# Binding a STAS Domain with a Three-Helix Minibinder

The target is the STAS domain-containing protein from Gammaproteobacteria.

Target sequence: MAKNSKKNKSTAQDITIDCGDLLDISMVNEINQKLKESLSAGRDISINISNIERIDTAGAQMLCAFYQDAKSKKIKCEWTPPSGIFSKSIEQLGLSEHLEIPATS

Starting binder sequence: NEEEEYDLDELLRLMEEAEDELDEEEEEEIMRLMREAWKNTFLNYFGLSDDEESEEISEFVERLARAPFEAQKKKVRQARERRR

Predicted starting complex, target first:
């Protein structure tokens, strides 16, 4: 009864969280729930920010909280290539370094 | 009466719309409000009430509130220099 190693062919792929096109006050609670659930799985996480068409400070602040939480739990978190709107907004807020998103030059 | 909560967008706008440069007391008040906005974000993220703020959250709040405050200060100062 001690042999359980054969099941669960690992889908050891990263968990992907899709932020969609709106990362603002209207969507922040829904996306926050997805992000918190992804950290509970303890797997590496990929955050899709490539389709963002609108972000406000509520969205940016929520991502910062998530990113700090992931770092505290030592969970690797990567960003997909950001949309131009995302990059600009984060750079204007001075948050690119904290989120480790490269500034566009 | 309950305390008013400013979101970060409102605070950045207040800095941009100020007619004169903010003095130290005004800057400290805005920074205090920014810490409050960031604190509320972290408390909401973790599902905590105001009474459950930890020292770890306070450290994140300070660092993350400071960055947009300083970035906005720079932006506003540069815009005022363009008006001469």
């Amino acid at each position: 009864m001690a042999k359980n190693s054969k099941k669960n062919k690992s889908t050891a792929q990263d968990i992907t969280i899709d932020c969609g096109d709106l990362l603002d006050i209207s969507m922040v609670n829904e996306i926050n729930q997805k992000l918190k659930e992804s950290l509970s799985a303890g797997r590496d996480i990929s955050i899709n920010i490539s389709n963002i068409e609108r972000i406000d400070t509520a969205g940016a602040q929520m991502l910062c909280a998530f990113y700090q939480d992931a770092k505290s739990k030592k969970i690797k978190c990567e960003w997909t290539p950001p949309s131009g709107i995302f990059s600009k907004s984060i750079e204007q807020l001075g948050l690119s370094e904290h989120l480790e998103i490269p500034a566009t030059s | 009466n309950e305390e008013e909560e400013y979101d970060l967008d409102e605070l950045l706008r207040l800095m941009e719309e100020a007619e004169d440069e903010l003095d130290e007391e005004e800057e400290e008040e805005i920074m205090r409000l920014m810490r409050e906005a960031w604190k509320n974000t972290f408390l909401n993220y973790f599902g905590l009430s105001d009474d459950e703020e930890s020292e770890e959250i306070s450290e994140f709040v300070e660092r993350l509130a400071r960055a947009p405050f300083e970035a906005q200060k720079k932006k506003v100062r540069q815009a005022r220099e363009r008006r001469r």

Everything reported here about structure and binding is a computed prediction; none of it was measured in an assay.

## Around T57, D69 and L93

Trial 1 makes the swaps L8->R/D9->N/F60->R in the starting design, which is the first current lead. Binding with L8->R/D9->N/F60->R is predicted to worsen, so the lead stays. On the binder's helix 1, L8 rests against the target's T57 and Q61, while R8 only grazes T57. D9 sits near the target's D56, a like charge, but also packs against T57 and hydrogen-bonds to it; N9 keeps a hydrogen bond and loses the packing. On helix 3, F60 covers the target's Q68, and R60 hardly reaches it. A likely reason is the loss of nonpolar surface at L8 and F60, though the three swaps cannot be separated.

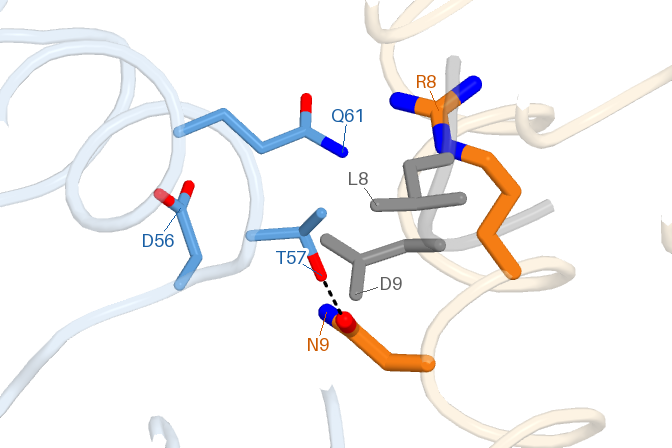
Close-up of L8->R and D9->N beside the target's D56, T57 and Q61, with the old side chains gray, the new ones orange and the target's residues blue. The close-ups each come from a single predicted structure, whose polar contacts are dashed; only those that persist from model to model count as bonds in the text.

Trial 2 makes the swaps F42->Y/F46->L/A67->G. Predicted status of F42->Y/F46->L/A67->G: affinity diminished versus the current lead, which is kept. The swapped residues hold their places: Y42 on helix 2 still lies on the target's A65 and Q68, L46 still touches D69, and G67 on helix 3 still skims L93 and G94. The visible loss is next door, where the binder's Y45 gives up its hydrogen bond to the target's D69. That lost polar contact may contribute, but nothing here shows which swap causes it.

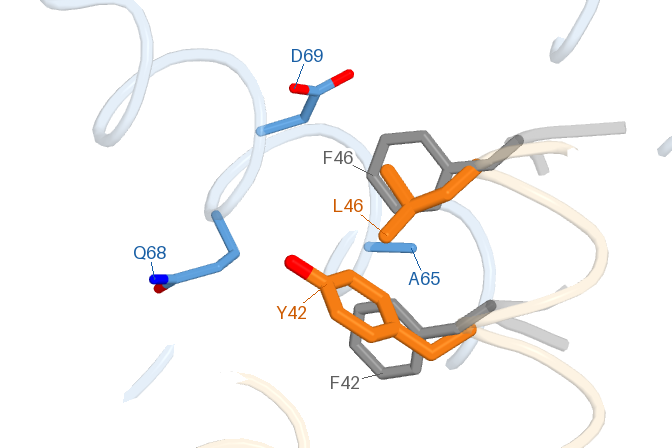
Close-up of F42->Y and F46->L beside the target's A65, Q68 and D69.

Trial 3 makes the swaps A37->Q/R63->S/P68->M. With A37->Q/R63->S/P68->M, the overall complex seems more tightly bound in the prediction, and this design becomes the current lead. On helix 2, A37 only grazes the target's Q61, whereas the backbone of Q37 hydrogen-bonds to it. On helix 3, R63 has a glancing contact with Q68 that S63 gives up, and M68 packs against L93 as P68 did. Methionine offers L93 a long, nonpolar side chain, which may help, but the gain belongs to the three swaps together.

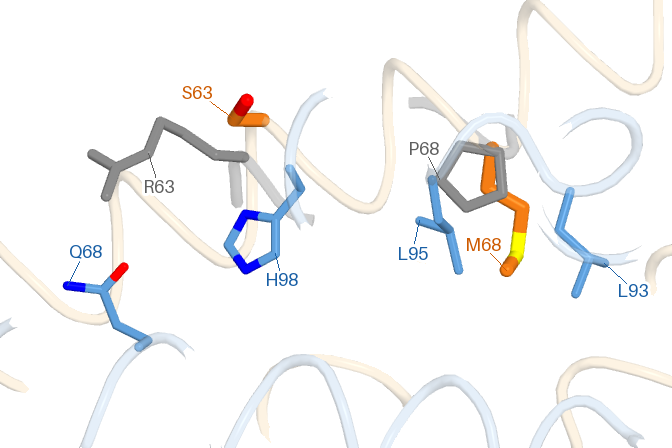
Close-up of R63->S and P68->M beside the target's Q68, L93, L95 and H98.

## Y45, W38 and their neighbours

Trial 4 makes the swaps L12->M/Y45->Q/F46->R/M68->L. If I had to sum up the predicted effect of L12->M/Y45->Q/F46->R/M68->L in a word, it'd be worse, and by a wide margin; the lead is unchanged. The great change is on helix 2. Y45 lies against the target's N32, K36, A65, F66 and D69, with hydrogen bonds to K36 and D69; Q45 keeps only the contact with A65. R46 gains a salt bridge with D69, M12 packs on L93, and L68 stays on L93. The likeliest reason is the loss of Y45's aromatic ring, which the new salt bridge does not offset.

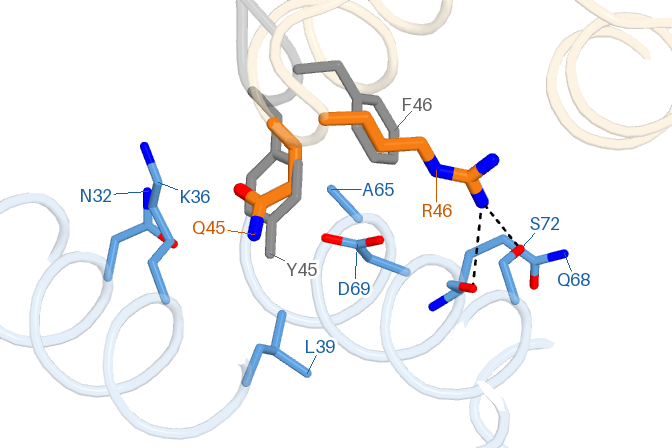
Close-up of Y45->Q and F46->R beside the target's N32, K36, L39, A65, Q68, D69 and S72.

Trial 5 makes the swaps W38->S/F46->H/F60->T/A71->F. Binding with W38->S/F46->H/F60->T/A71->F is predicted to worsen greatly, and the lead stands. W38, on helix 2, spans the target's Q61, C64 and L95; S38 merely grazes Q61. H46 remains on D69 and T60 on Q68, while F71 on helix 3 gains contact with E91, Q92 and G94. Serine is far too small and polar to replace tryptophan's nonpolar surface, a plausible main cause, although the other swaps may share the blame.

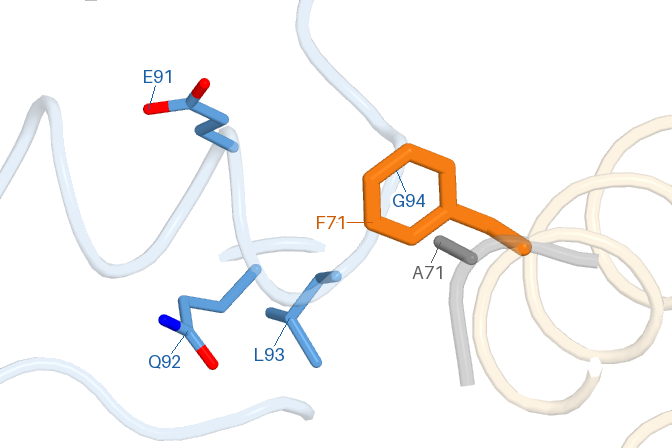
Close-up of A71->F beside the target's E91, Q92, L93 and G94.

## L8, D9 and L64

Trial 6 makes the swaps L8->N/D9->Y/L12->M/L64->M. Predicted status of L8->N/D9->Y/L12->M/L64->M: affinity diminished versus the current lead, which remains in place. N8 trades L8's packing on the target's T57 and Q61 for a hydrogen bond to Q61. Y9 leaves T57 altogether and packs on L93, where M12 also settles. On helix 3, M64 keeps L64's contacts with C64 and H98 and adds Q68. The weakened hold on T57 may outweigh these gains.

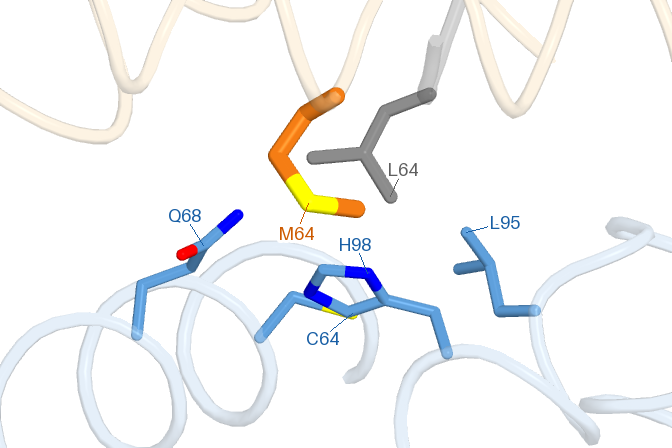
Close-up of L64->M beside the target's C64, Q68, L95 and H98.

Trial 7 makes the swaps D9->E/Q37->R/A67->E. With D9->E/Q37->R/A67->E, the overall complex seems more loosely bound by prediction, and the lead is retained. E9 keeps the packing and hydrogen bonding at the target's T57, so helix 1 offers no clear explanation. R37 loses the backbone hydrogen bond to Q61 and only brushes that residue. E67 packs on H98 but comes close to the target's E97. Two negative charges near each other are unfavorable, which may be part of the cost.

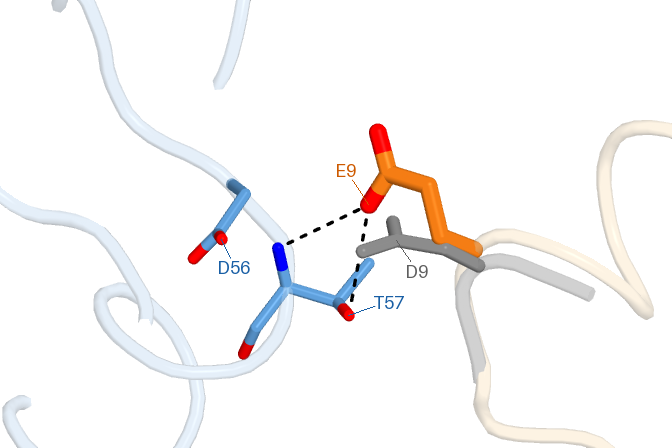
Close-up of D9->E beside the target's D56 and T57.

Trial 8 makes the swaps L12->A/L64->G/M68->L/A71->L. If I had to sum up the predicted effect of L12->A/L64->G/M68->L/A71->L in a word, it'd be worse, again by a large margin, so the lead carries on. The model does not settle on a trustworthy placement, so the new contacts cannot be read. In the lead, L64 packs on the target's C64 and H98, and L12 touches T57 and L93 lightly. Glycine has no side chain to fill L64's place, and alanine is much smaller than leucine; that lost nonpolar bulk is a reasonable suspect.

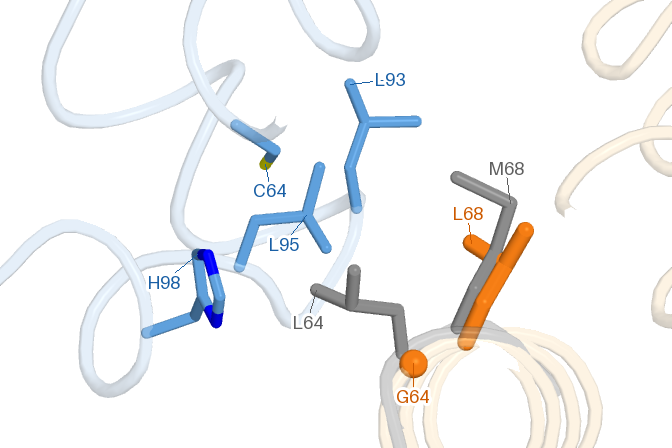
Close-up of L64->G and M68->L beside the target's C64, L93, L95 and H98, with the variant laid onto the earlier design's pose.

## Across helix 2 to Q68

Trial 9 makes the swaps L8->F/W38->T/F60->T. Binding with L8->F/W38->T/F60->T is predicted to worsen, and the lead does not change. F8 still packs on the target's T57 but no longer on Q61. T38 packs on Q61 and hydrogen-bonds to it, yet gives up W38's contacts with C64 and L95. T60 stays on Q68 and adds a hydrogen bond there. The binder's F42 shifts from Q68 toward C64. As with serine at this position, threonine is too small to cover what tryptophan covers, which may account for some of the loss.

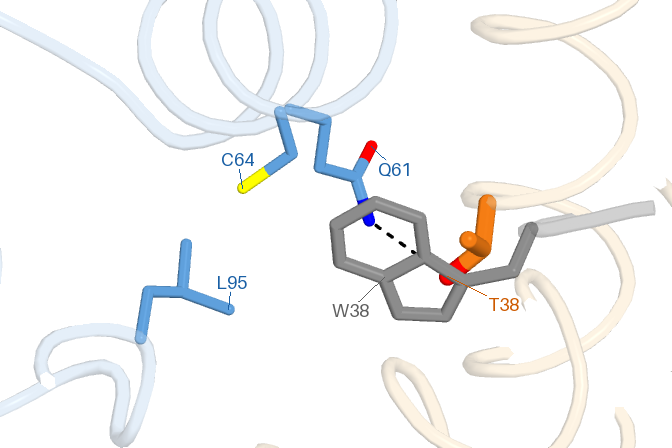
Close-up of W38->T beside the target's Q61, C64 and L95.

Trial 10 makes the swaps L8->F/L12->R/Y45->L/A71->M. Predicted status of L8->F/L12->R/Y45->L/A71->M: affinity far lower than the current lead's, which is kept. The modelled pose is too uncertain for new contacts to be described. What is at stake is clear from the lead: Y45 combines broad packing with hydrogen bonds to the target's K36 and D69. Leucine is nonpolar but has neither an aromatic ring nor a hydroxyl, so it can replace only part of that role. The other three swaps remain possible contributors.

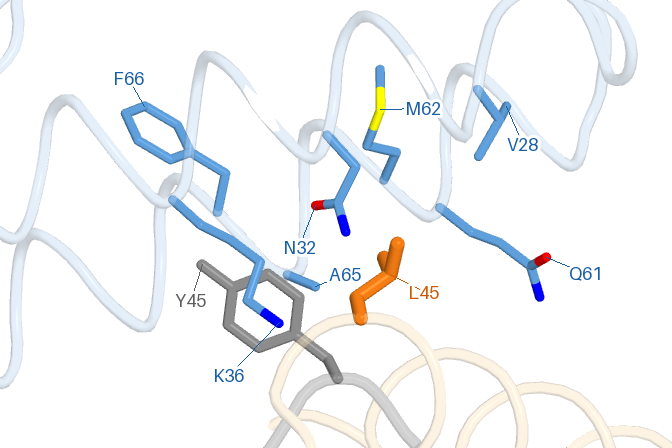
Close-up of Y45->L beside the target's V28, N32, K36, Q61, M62, A65 and F66.

Trial 11 makes the swaps L8->Y/T41->E/M68->D. With L8->Y/T41->E/M68->D, the overall complex seems far more loosely bound in the prediction, and the lead holds its place. Once more, no reliable arrangement emerges from which to read contacts. In the lead, M68 packs on the target's L93, and T41 on helix 2 both packs on Q61 and hydrogen-bonds to it. Aspartate sets a charge where a nonpolar side chain met a leucine, a poor match that probably hurts.

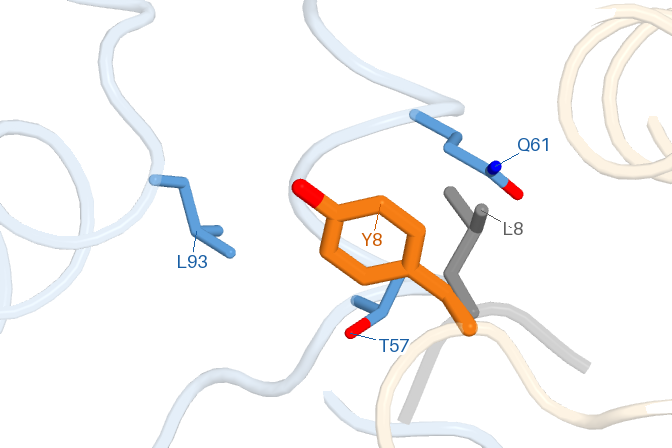
Close-up of L8->Y beside the target's T57, Q61 and L93.

Trial 12 makes the swaps T41->I/F46->M/F60->W. If I had to sum up the predicted effect of T41->I/F46->M/F60->W in a word, it'd be worse, and the lead remains. I41 still packs on the target's Q61 but cannot make T41's side-chain hydrogen bond. M46 stays on D69. W60 reaches further than F60, touching D69 and S72 as well as Q68. Meanwhile the binder's Y45 loses its hydrogen bond to D69. Fewer polar contacts with Q61 and D69 may explain the result better than the added surface at W60 does.

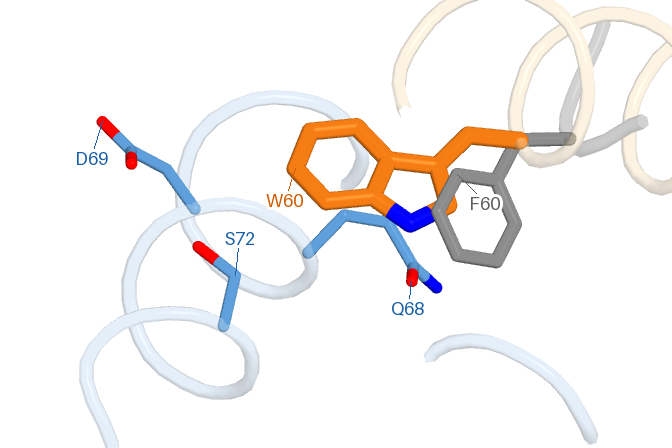
Close-up of F60->W beside the target's Q68, D69 and S72.

Trial 13 makes the swaps Q37->E/Y45->H/F60->M/A67->I. Binding with Q37->E/Y45->H/F60->M/A67->I is predicted to hold at about the same level, so the lead is not replaced. H45 loses contact with the target's N32 and F66 but still packs on K36, A65 and D69, and keeps hydrogen bonds to K36 and D69. E37 loses the backbone bond to Q61. M60 covers Q68 and H98, and I67 packs on G94. Histidine is aromatic and polar, as tyrosine is, which may be why it serves here.

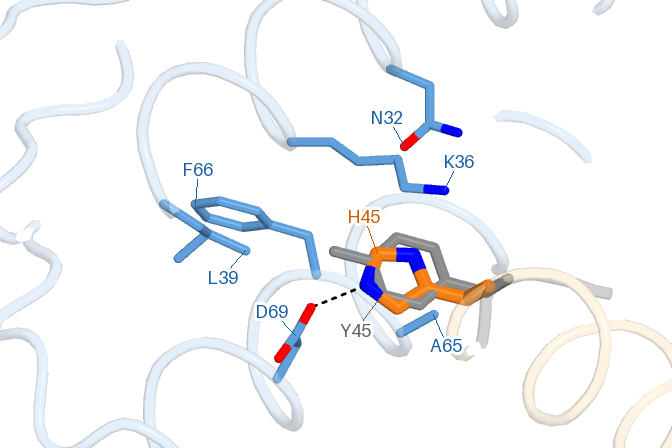
Close-up of Y45->H beside the target's N32, K36, L39, A65, F66 and D69.

## From D56 and D69 to Q92

Trial 14 makes the swaps D9->R/F46->I/E56->V/A67->R. Predicted status of D9->R/F46->I/E56->V/A67->R: affinity greatly diminished versus the current lead, which stays. R9 lies near the target's acidic D56, yet only grazes T57 and loses D9's hydrogen bond. I46 moves from D69 to A65, and Y45 moves off K36 and A65 toward N32 and V28. R67 forms a salt bridge with E97, while position 56 has no steady contact before or after. The disturbed packing around Y45 is a likely cost, and one new charge pair does not make up for it.

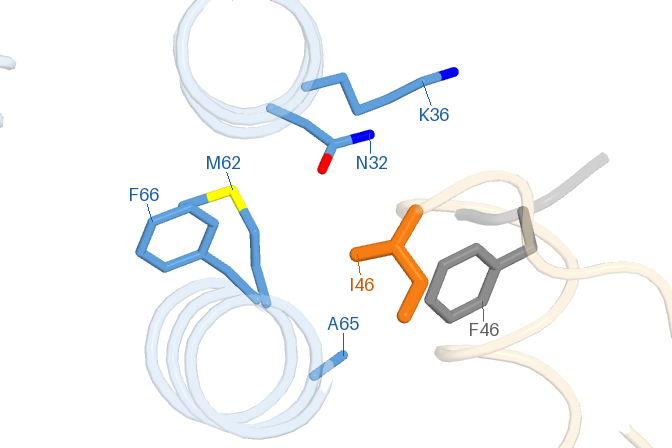
Close-up of F46->I beside the target's N32, K36, M62, A65 and F66, with the old binder laid onto the new pose.

Trial 15 makes the swaps T41->Q/F46->L/A67->G. With T41->Q/F46->L/A67->G, the overall complex seems just as tightly bound, as far as the prediction can tell, and the lead is kept. Q41 packs on the target's Q61 without T41's hydrogen bond, but the binder's Q37 now makes one to Q61. L46 touches A65 as well as D69. Y45 loses its contacts with K36 and gains V28. Gains and losses may roughly cancel. Trial 2 also carried F46->L/A67->G, with F42->Y and in an earlier lead, so neither swap looks ruinous by itself.

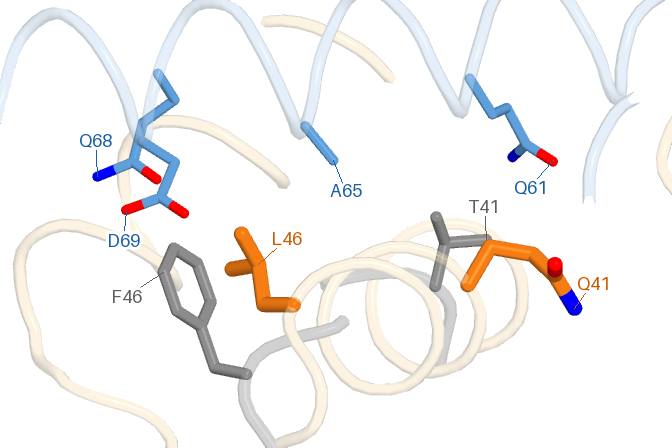
Close-up of T41->Q and F46->L beside the target's Q61, A65, Q68 and D69.

Trial 16 makes the swaps D9->I/L12->T/Y45->I/K75->L. If I had to sum up the predicted effect of D9->I/L12->T/Y45->I/K75->L in a word, it'd be worse, by a large margin, and the lead survives. The placement is too doubtful to yield contacts. Isoleucine at 9 cannot form D9's side-chain hydrogen bond to the target's T57, and isoleucine at 45 lacks both the ring and the hydroxyl of Y45. Losing polar groups at both places is a plausible cause, but the swaps at 12 and 75 are not cleared.

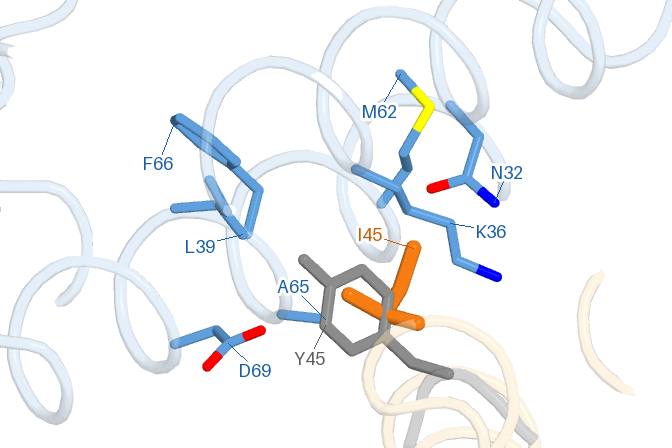
Close-up of Y45->I beside the target's N32, K36, L39, M62, A65, F66 and D69.

Trial 17 makes the swaps D20->G/F60->V/K75->R/V76->L. Binding with D20->G/F60->V/K75->R/V76->L is predicted to improve, and this design becomes the current lead. V60 is smaller than F60 but still packs on the target's Q68. Near the far end of helix 3, K75 only skims Q92, whereas R75 packs on it. D20, in a loop, and V76, on helix 3, have no steady target contact before or after their swaps. The backbone bond from Q37 to Q61 is lost, so it is not essential. Arginine's larger side chain at Q92 may help, but the credit cannot be divided.

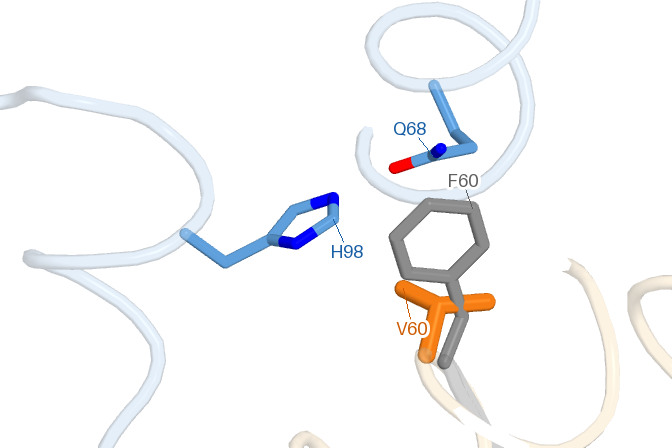
Close-up of F60->V beside the target's Q68 and H98.

Trial 18 makes the swaps W38->F/Y45->F/M68->H/A71->E. Predicted status of W38->F/Y45->F/M68->H/A71->E: affinity far below that of the current lead, which is retained. F38 keeps the target's Q61 and L95 but loses C64. F45 packs widely, even adding L35 and L39, yet its hydrogen bonds to K36 and D69 are gone. H68 and E71 both make contact around L93. On helix 1, L8 loses Q61 and D9 its bond to T57. Phenylalanine lacks tyrosine's hydroxyl, so the missing polar contact at D69 may matter more than the extra packing.

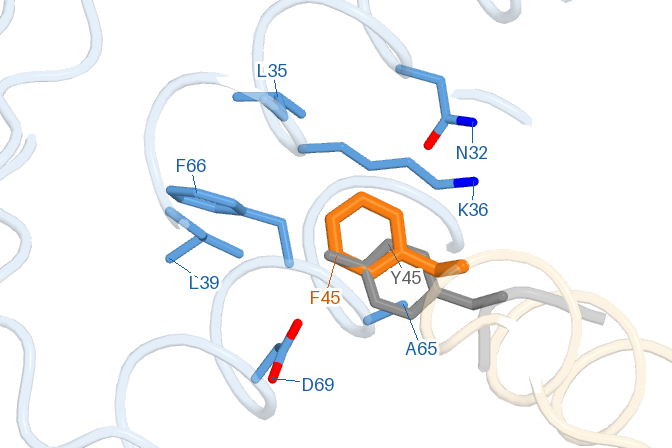
Close-up of Y45->F beside the target's N32, L35, K36, L39, A65, F66 and D69.

## The assembled complex

The best design overall is the one from trial 17, carrying the swaps of trials 3 and 17. It is predicted to bind far better than the starting design, with a confidently modelled interface.

Final binder sequence: NEEEEYDLDELLRLMEEAEGELDEEEEEEIMRLMREQWKNTFLNYFGLSDDEESEEISEVVESLARAMFEAQKKRLRQARERRR

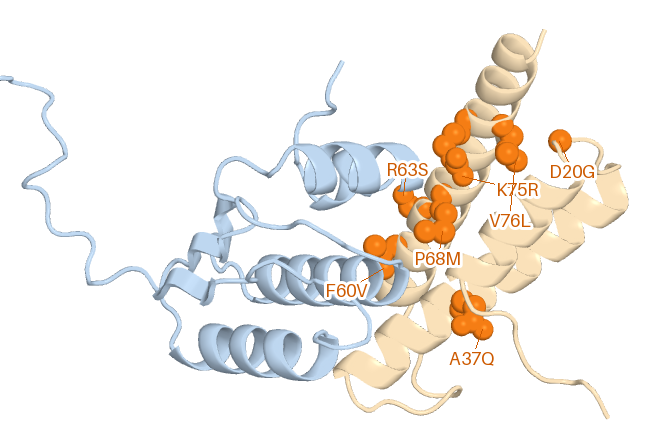
The whole final complex, with the target pale blue, the binder pale orange and the side chains that differ from the start shown as orange spheres.

## What this target wants from a binder

Every trial combined several swaps, so these lessons are what the predictions favor, not proof about single residues.

Position 45 carries much of the interface. It favors an aromatic side chain with a polar group, able to pack near K36 and A65 and hydrogen-bond to D69. Tyrosine does this and histidine is tolerated; glutamine, leucine, isoleucine and phenylalanine all appear in designs predicted to be far worse.

Position 38 favors tryptophan, whose broad surface covers Q61, C64 and L95. Serine, threonine and phenylalanine each cover less, in weaker designs. Leucine is the safest choice at 8, 12 and 64, since no design that replaced it there held its predicted affinity.

At 9, aspartate is best kept for its contacts with T57, despite D56 nearby. Even glutamate, which preserves those contacts, came in a weaker design, for reasons the contacts do not reveal. At 41, a polar, uncharged side chain suits Q61: threonine works and glutamine is tolerated.

Position 68 favors methionine against L93, and aspartate is a poor match. Position 60 is more forgiving: valine appears in the best design and methionine is tolerated, while arginine, threonine and tryptophan appear only in weaker ones. At 75, arginine is a promising partner for Q92. Small alanine is the prudent choice at 71, where every larger replacement came in a far weaker design.

The general caution is against trading broad, well-matched packing for a single new charge contact. Salt bridges to D69 and E97 both appeared in designs predicted to bind far worse.